Target, a fibronectin type-III domain of mouse receptor-type tyrosine-protein phosphatase delta: VPGKPRLVINHTQMNTALIQWHPPVDTFGPLQGYRLKFGRKDMEPLTTLEFSEKEDHFTATDIHKGASYVFRLSARNKVGFGEEMVKEISVPEE

Starting nanobody, numbered sequentially along the chain: EVQLVESGGGTVQPGGSLRLSCEVSGTGFRILDAGWDRQAPGKQRELVATIDEDGSTSYADSVKGRFAISRDKDKNTVYLEMNNLKPEDTAVYYCDVIWTYIGSWFEEESWGQGTQVTVSS

Predicted complex (target, then binder):
């Protein structure tokens, strides 16, 4: 399975976050896509989205002030999904 | 903003070693993840090594066992030790960092201007 992708949680507009990624350094064969799981920290289930190997970003909307979020991204090859890159953010109240 | 300055490149013979350094400077920032990319003439840029915030490292197959990435948090410096260098390692090497301003919830990605590594007889 592939290694961890690189994940950047970037600024865009109020109440949104731009999630950008790059392929893992080691994919163990051609990549076939990515899976992003995200949502409020400690709240289940997380939202799961799948992306093609050619996609490299997603804009999350409805990001609330004062909330914390977790983002888990993995890459997939023929064998399956690999190790997740995990990032947490805490959105300030103001 | 941060500024990245790579150093340590040069010309070596096959089998030689080099240590690259990437010094990151700025005010009120923290480095989260770092990596080294390389680009040979006429080829696409490729990621060769990464180190994440927890210290976990990953390497491209072409450099495993020969290259080692590390960082010094006190100096905001990222290193790449390159051993047993081969002609195919010839490239401009770029440091990259994912970083944030202290107190910010957003991350940014920055790259240096690169340092030349040449491996030739």
């Amino acid at each position: 399975v592939p290694g961890k992708p690189r994940l950047v949680i970037n600024h865009t507009q109020m109440n949104t976050a731009l999630i950008q990624w790059h392929p893992p350094v080691d994919t163990f064969g051609p990549l076939q896509g990515y899976r992003l799981k995200f949502g409020r920290k400690d709240m289940e289930p997380l939202t799961t989205l799948e992306f093609s190997e050619k996609e490299d970003h997603f804009t999350a909307t409805d990001i609330h002030k004062g909330a914390s979020y977790v983002f888990r991204l993995s890459a997939r090859n023929k064998v399956g999904f690999g190790e997740e890159m995990v990032k947490e953010i805490s959105v300030p109240e103001e | 903003e941060v500024q990245l300055v790579e150093s340590g490149g040069g010309t070596v013979q096959p089998g030689g070693s080099l240590r690259l350094s990437c010094e990151v400077s700025g005010t009120g920032f923290r480095i989260l993840d770092a990596g080294w990319d390389r680009q040979a003439p006429g080829k696409q840029r490729e990621l060769v090594a990464t180190i994440d915030e927890d210290g976990s490292t990953s390497y491209a197959d072409s450099v495993k066992g020969r290259f080692a990435i590390s960082r010094d948090k006190d100096k905001n410096t990222v290193y790449l030790e390159m051993n047993n260098l081969k002609p195919e390692d010839t490239a401009v090497y770029y440091c990259d960092v994912i970083w944030t301003y202290i107190g910010s919830w957003f991350e940014e990605e920055s790259w240096g201007q690169g340092t030349q590594v040449t491996v030739s007889s």

All structures and binding effects here were computed rather than measured, and may be mistaken.

## Trial 1

Assessed the p.Ile98Asp, p.Glu109Leu variant; predicted verdict: strongly detrimental. Both original CDR3 residues had rested against target Val8, and Glu109 had hydrogen-bonded to target His22. The variant could not be placed reliably, perhaps because a carboxylate faced nonpolar Val8.

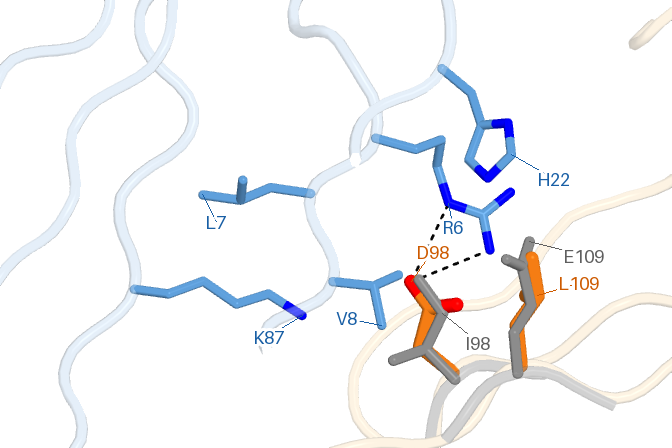
p.Ile98Asp and p.Glu109Leu near target Val8 and His22, with old side chains gray, new ones orange and target residues blue. Here and below, any dashes link polar atoms that lie close in one sampled model; a bond that most other predictions lack is treated as absent in the text.

## Trial 2

Applied to the starting binder, p.Glu53Ala with p.Ile98Asp was predicted to be very harmful to binding. Again no dependable complex emerged. Glu53 in CDR2 had made no lasting contact, so suspicion fell on the recurring Asp98.

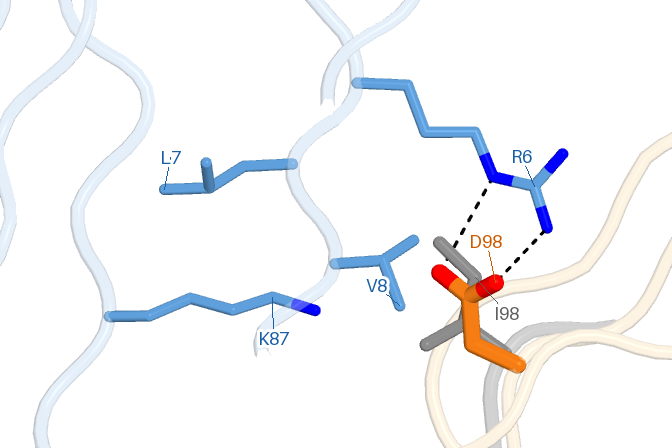
p.Ile98Asp beside target Arg6 and Val8.

## Trial 3

p.Asp52Glu and p.Glu109His in the binder strengthened predicted binding, and this variant became the parent sequence. The longer Glu52 in CDR2 kept the salt bridge to target Lys4 and added packing against Lys4 and Met85, a possible source of the gain. His109 stayed against target Val8 without the His22 hydrogen bond. Binder Asp33 switched its salt bridge from target Lys87 to Arg6.

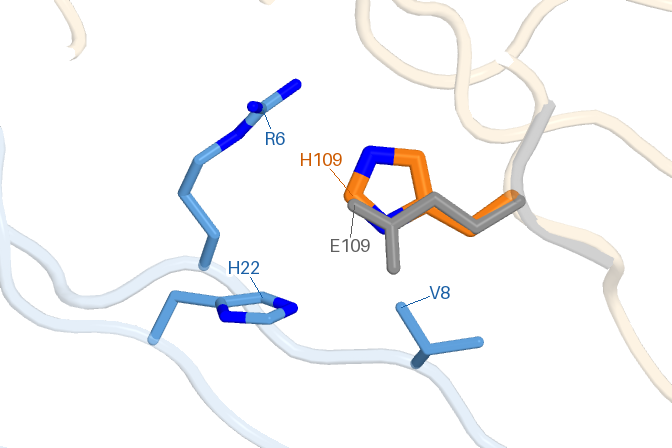
p.Glu109His beside target Val8 and His22.

## Trial 4

For the modelled complex, p.Asp33Glu, p.Gly35Ser and p.Tyr59Asn together sharply reduced affinity. In CDR1, Asp33 had paired with target Arg6 and Gly35 had grazed it, while Tyr59 in CDR2 had brushed target Val25 and Asp26. No reliable placement remained; larger side chains may have crowded Arg6.

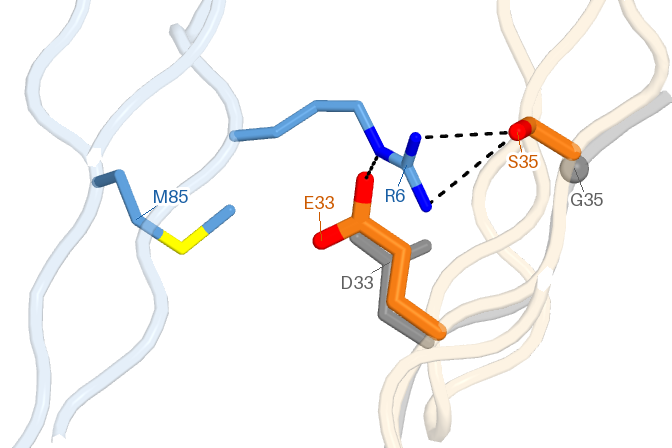
p.Asp33Glu and p.Gly35Ser near target Arg6 and Met85.

## Trial 5

p.Tyr59Phe, p.Trp105His and p.His109Gln greatly weakened predicted binding. Trp105 in CDR3 had covered target His11, Ala17, Ile89, Val91 and Pro92, whereas His105 reached only Ser90. Phe59 kept its glancing contacts, Gln109 hydrogen-bonded to target His22, and binder Phe106 picked up target Ile89. Uncovering most of a largely hydrophobic patch was the likeliest cost.

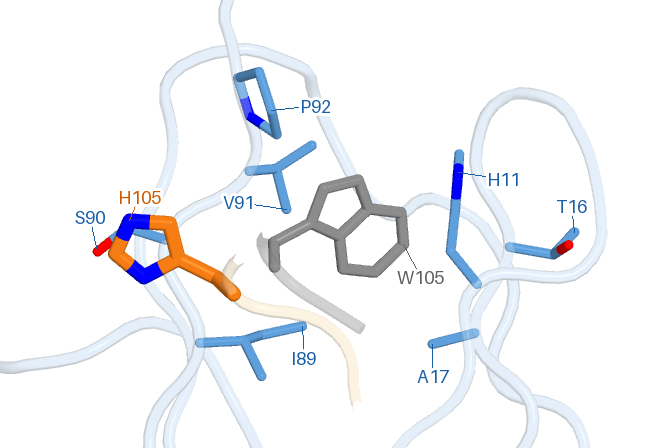
p.Trp105His near target His11, Ile89, Ser90, Val91 and Pro92.

## Trial 6

Assessed the p.Ser58Ala, p.Trp105Thr, p.Phe106Trp variant; predicted verdict: beneficial. It became the parent sequence. Phe106 had touched target Asn10 and His11, but Trp106 also spread over Ile9, Ala17, Ile89 and Val91. Thr105 lay against target Ile89 and hydrogen-bonded to the Ser90 backbone, while Ala58 in CDR2 stayed peripheral. The large ring had apparently taken over the patch from the next position, freeing 105 for a polar contact.

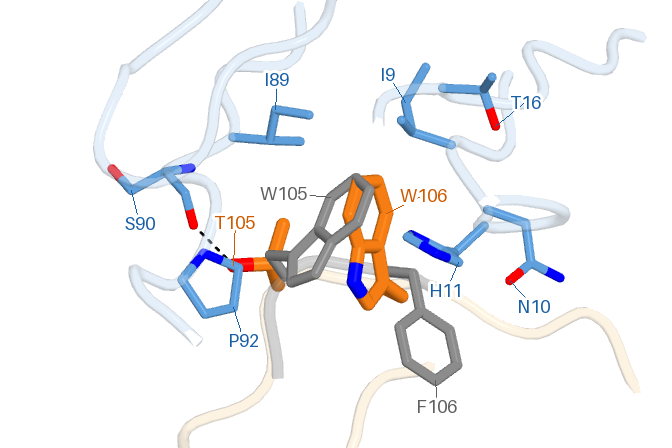
p.Phe106Trp and p.Trp105Thr near target Ile9, His11, Ile89 and Ser90.

## Trial 7

Applied to the parent sequence, p.Thr50Asn, p.Tyr59Leu and p.Ile98Leu were predicted to be severely detrimental. Thr50 in CDR2 and Ile98 had both leaned on target Arg6, with Ile98 also meeting Val8; Tyr59 had been marginal. The variant found no trustworthy position, possibly because β-branched side chains fitted best around Arg6.

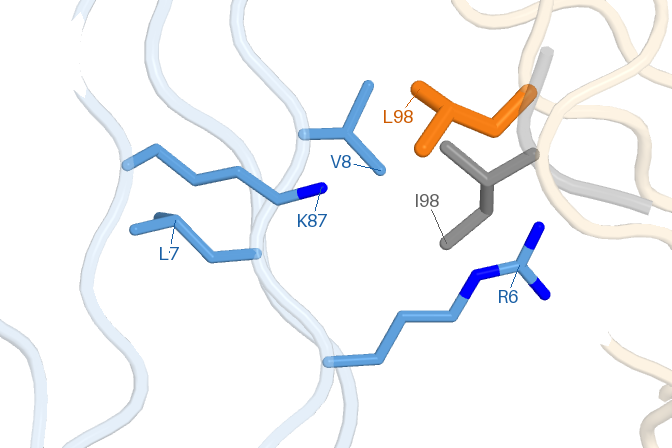
p.Ile98Leu beside target Arg6 and Val8.

## Trial 8

p.Glu52Ala, p.Asp96Tyr and p.His109Val in the binder greatly weakened computed binding. They removed the acids paired with target Lys4 and Arg6, and the imidazole that in the current parent model touched target Val8 and hydrogen-bonded to His22. No convincing complex formed. Replacing the CDR3 partner of Arg6 with bulky, neutral tyrosine was one plausible cause.

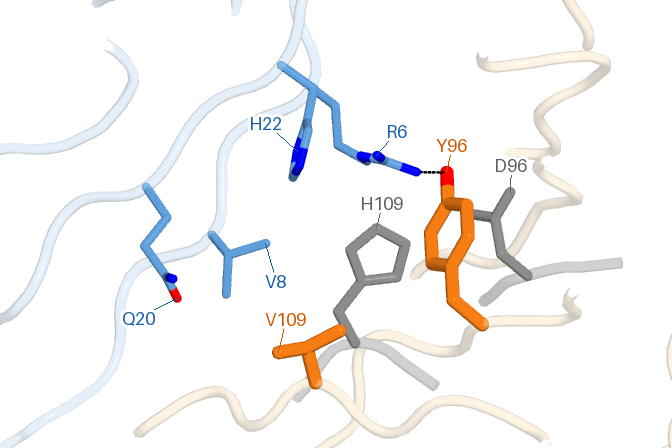
p.His109Val and p.Asp96Tyr near target Arg6, Val8 and His22.

## Trial 9

For the modelled complex, p.Ala58His with p.Tyr59Leu was roughly affinity-neutral, and the parent sequence stayed. His58 turned a light touch on target Val25 into packing, and Leu59 skimmed Val25 and Asp26 as tyrosine had. Binder Thr50 gained contact with Val25, while Glu52 lost its packing against target Lys4. This edge seemed tolerant, making Leu59 an unlikely culprit in trial 7.

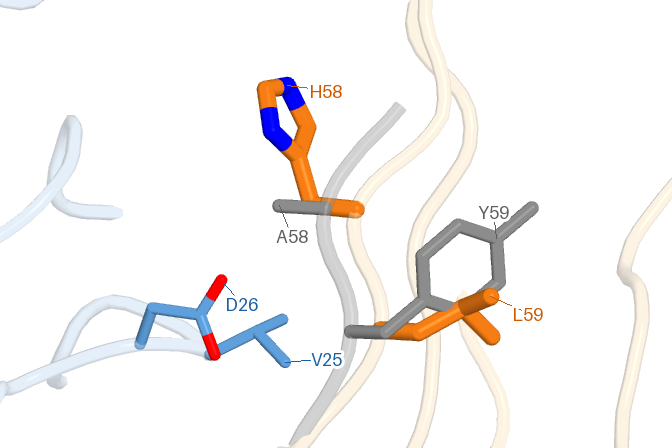
p.Tyr59Leu and p.Ala58His beside target Val25 and Asp26.

## Trial 10

p.Trp106Phe and p.His109Leu weakened predicted binding by a wide margin. Phe106 retained only target His11 from the broad tryptophan footprint. Leu109 touched target His22 but lost the hydrogen bond and the Val8 contact, and binder Glu107 no longer packed against target Ile9. With threonine at 105, presumably nothing large enough remained to cover the hydrophobic patch.

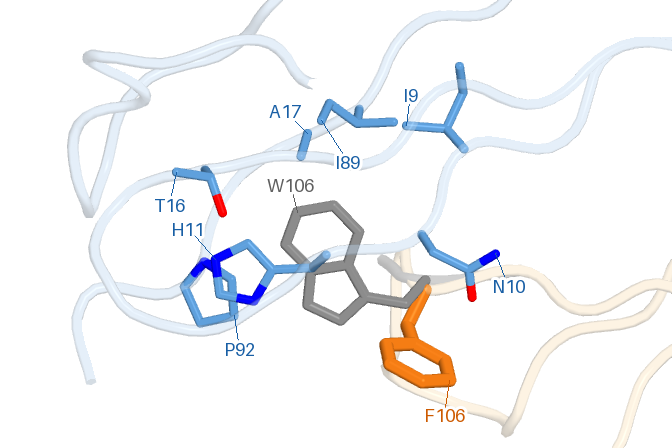
p.Trp106Phe near target Ile9, His11, Ala17 and Ile89.

## Trial 11

Assessed the p.Ile98Thr, p.Thr105Lys variant; predicted verdict: strongly detrimental. Its placement was unreliable. Thr98 kept the branching but offered less nonpolar surface to target Arg6 and Val8, and Lys105 put a long, charged chain where threonine had met target Ile89 and Ser90. Either could have been responsible.

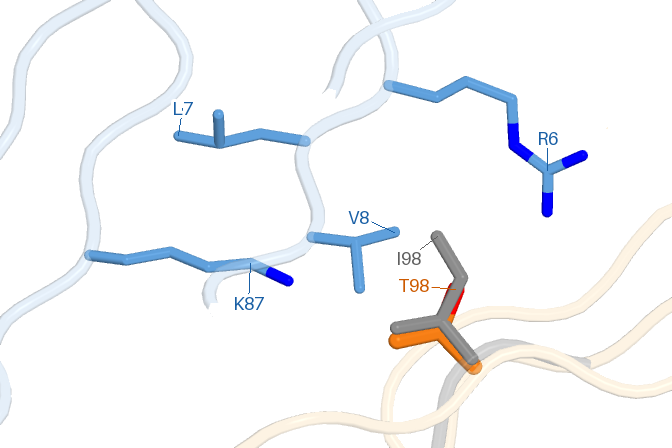
p.Ile98Thr near target Arg6 and Val8, with the variant laid onto the parent's pose.

## Trial 12

Applied to the parent sequence, p.Asp33Ser with p.Thr105Asn was predicted to be detrimental. Ser33 hydrogen-bonded to target Arg6, which Asp33 had only grazed in this parent. Asn105 preserved the Ile89 contact and Ser90 backbone bond on the target, and added packing against Ser90. These local contacts did not explain the decline, but binder Glu52 lost its hold on target Lys4, salt bridge included.

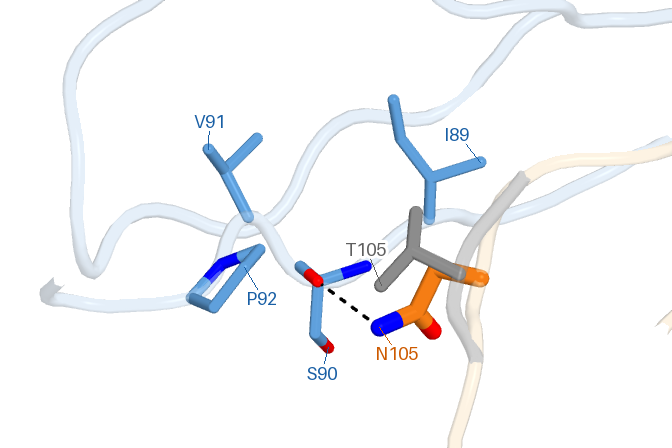
p.Thr105Asn beside target Ile89 and Ser90.

## Trial 13

p.Glu52Asn and p.Ser104Gly in the binder strengthened predicted binding, and both were carried into the parent sequence. Asn52 gave up the salt bridge and only skimmed target Lys4 and Met85, but binder Asp54 took over the pairing with Lys4. Binder Asp33 regained target Lys87, and framework Leu47 met target Arg6 as Ile98 left it. Position 104 had no stable contact before or after. The gain may have come from rearranged charge pairs or a more flexible CDR3.

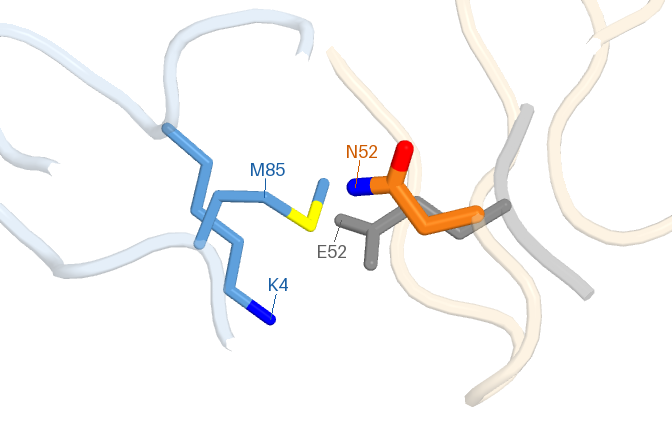
p.Glu52Asn beside target Lys4 and Met85.

## Trial 14

For the modelled complex, p.Thr105Trp with p.Glu107Asp reduced affinity. Trp105 reached target His11 and Val91 but forfeited the Ser90 backbone bond, and neighbouring Trp106 lost target Ile89, suggesting that the rings competed. The shorter Asp107 kept the hydrogen bonds to the target Ile9 backbone and the Lys87 salt bridge, but traded packing against Lys87 for Val8.

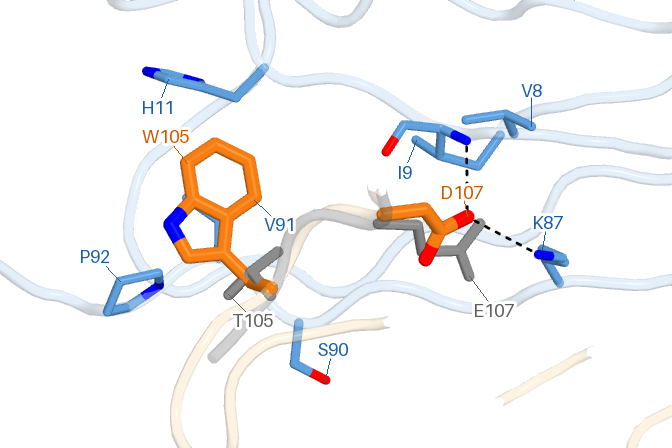
p.Glu107Asp and p.Thr105Trp near target Ile9, Lys87, Ser90 and Val91.

## Trial 15

p.Asp33Asn and p.Glu107Gln severely weakened predicted binding, leaving no credible complex. Both acids had formed salt bridges with target Lys87. Amides keep a similar shape and can still hydrogen-bond, so the missing charge was the probable cause.

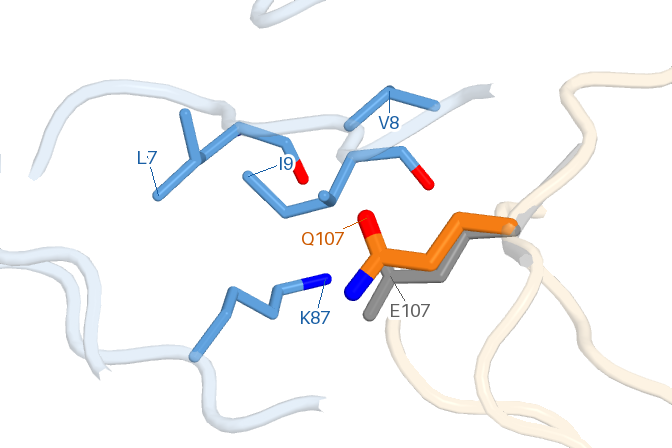
p.Glu107Gln near target Ile9 and Lys87, with the variant laid onto the parent's pose.

## Trial 16

Assessed the p.Leu32Phe, p.Ser56Tyr, p.Tyr59Phe variant; predicted verdict: strongly detrimental. Phe32 in CDR1 lost leucine's faint contact with target Lys87, and Phe59 remained peripheral. Ser56 in CDR2 had brushed target Lys4, whereas Tyr56 hydrogen-bonded to target Glu83. The bulkier residues may have shifted the loops, since binder Asp54 lost its Lys4 salt bridge and Leu47 left target Arg6, although Ile98 returned to it.

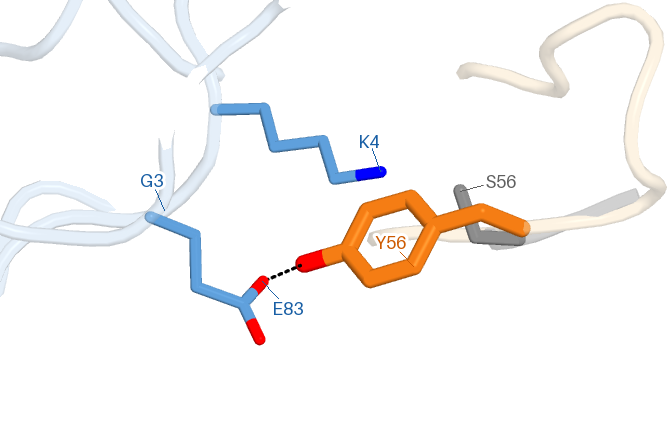
p.Ser56Tyr near target Lys4 and Glu83.

## The resulting design

The best design came from trial 13, with a confidently modelled interface and far better predicted binding than the start. It carried p.Asp52Asn, p.Ser58Ala, p.Ser104Gly, p.Trp105Thr, p.Phe106Trp and p.Glu109His.

Final sequence: EVQLVESGGGTVQPGGSLRLSCEVSGTGFRILDAGWDRQAPGKQRELVATINEDGSTAYADSVKGRFAISRDKDKNTVYLEMNNLKPEDTAVYYCDVIWTYIGGTWEEHSWGQGTQVTVSS

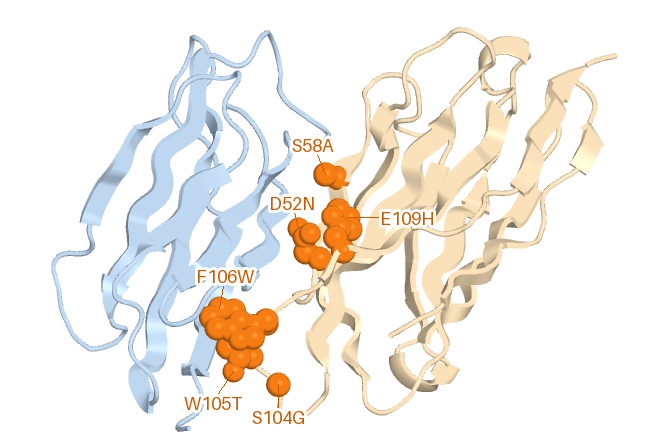
The final complex, with the target pale blue, the binder pale orange and side chains that differ from the start as orange spheres.

## What the predictions favored

Changes were always tested in groups, so these preferences are inferences. The predictions favored acidic partners for the target's basic residues: binder Asp96 for Arg6, Asp33 and Glu107 for Lys87, and a CDR2 acid, finally Asp54, for Lys4. Glu107 also tied CDR3 to the target strand through hydrogen bonds with the Ile9 backbone.

They favored one tryptophan over target Ile9, His11, Ala17, Ile89 and Val91, best placed at binder 106, with a small polar threonine at 105 bonding to the target Ser90 backbone. Binder Ile98 and His109 covered target Val8, while Leu47 and Thr50 supported target Arg6. Binder positions 58 and 59 appeared permissive.

The predictions argued against replacing Ile98, leaving target Lys4, Arg6 or Lys87 without an acidic partner, uncovering the hydrophobic patch, or placing tryptophans at both 105 and 106.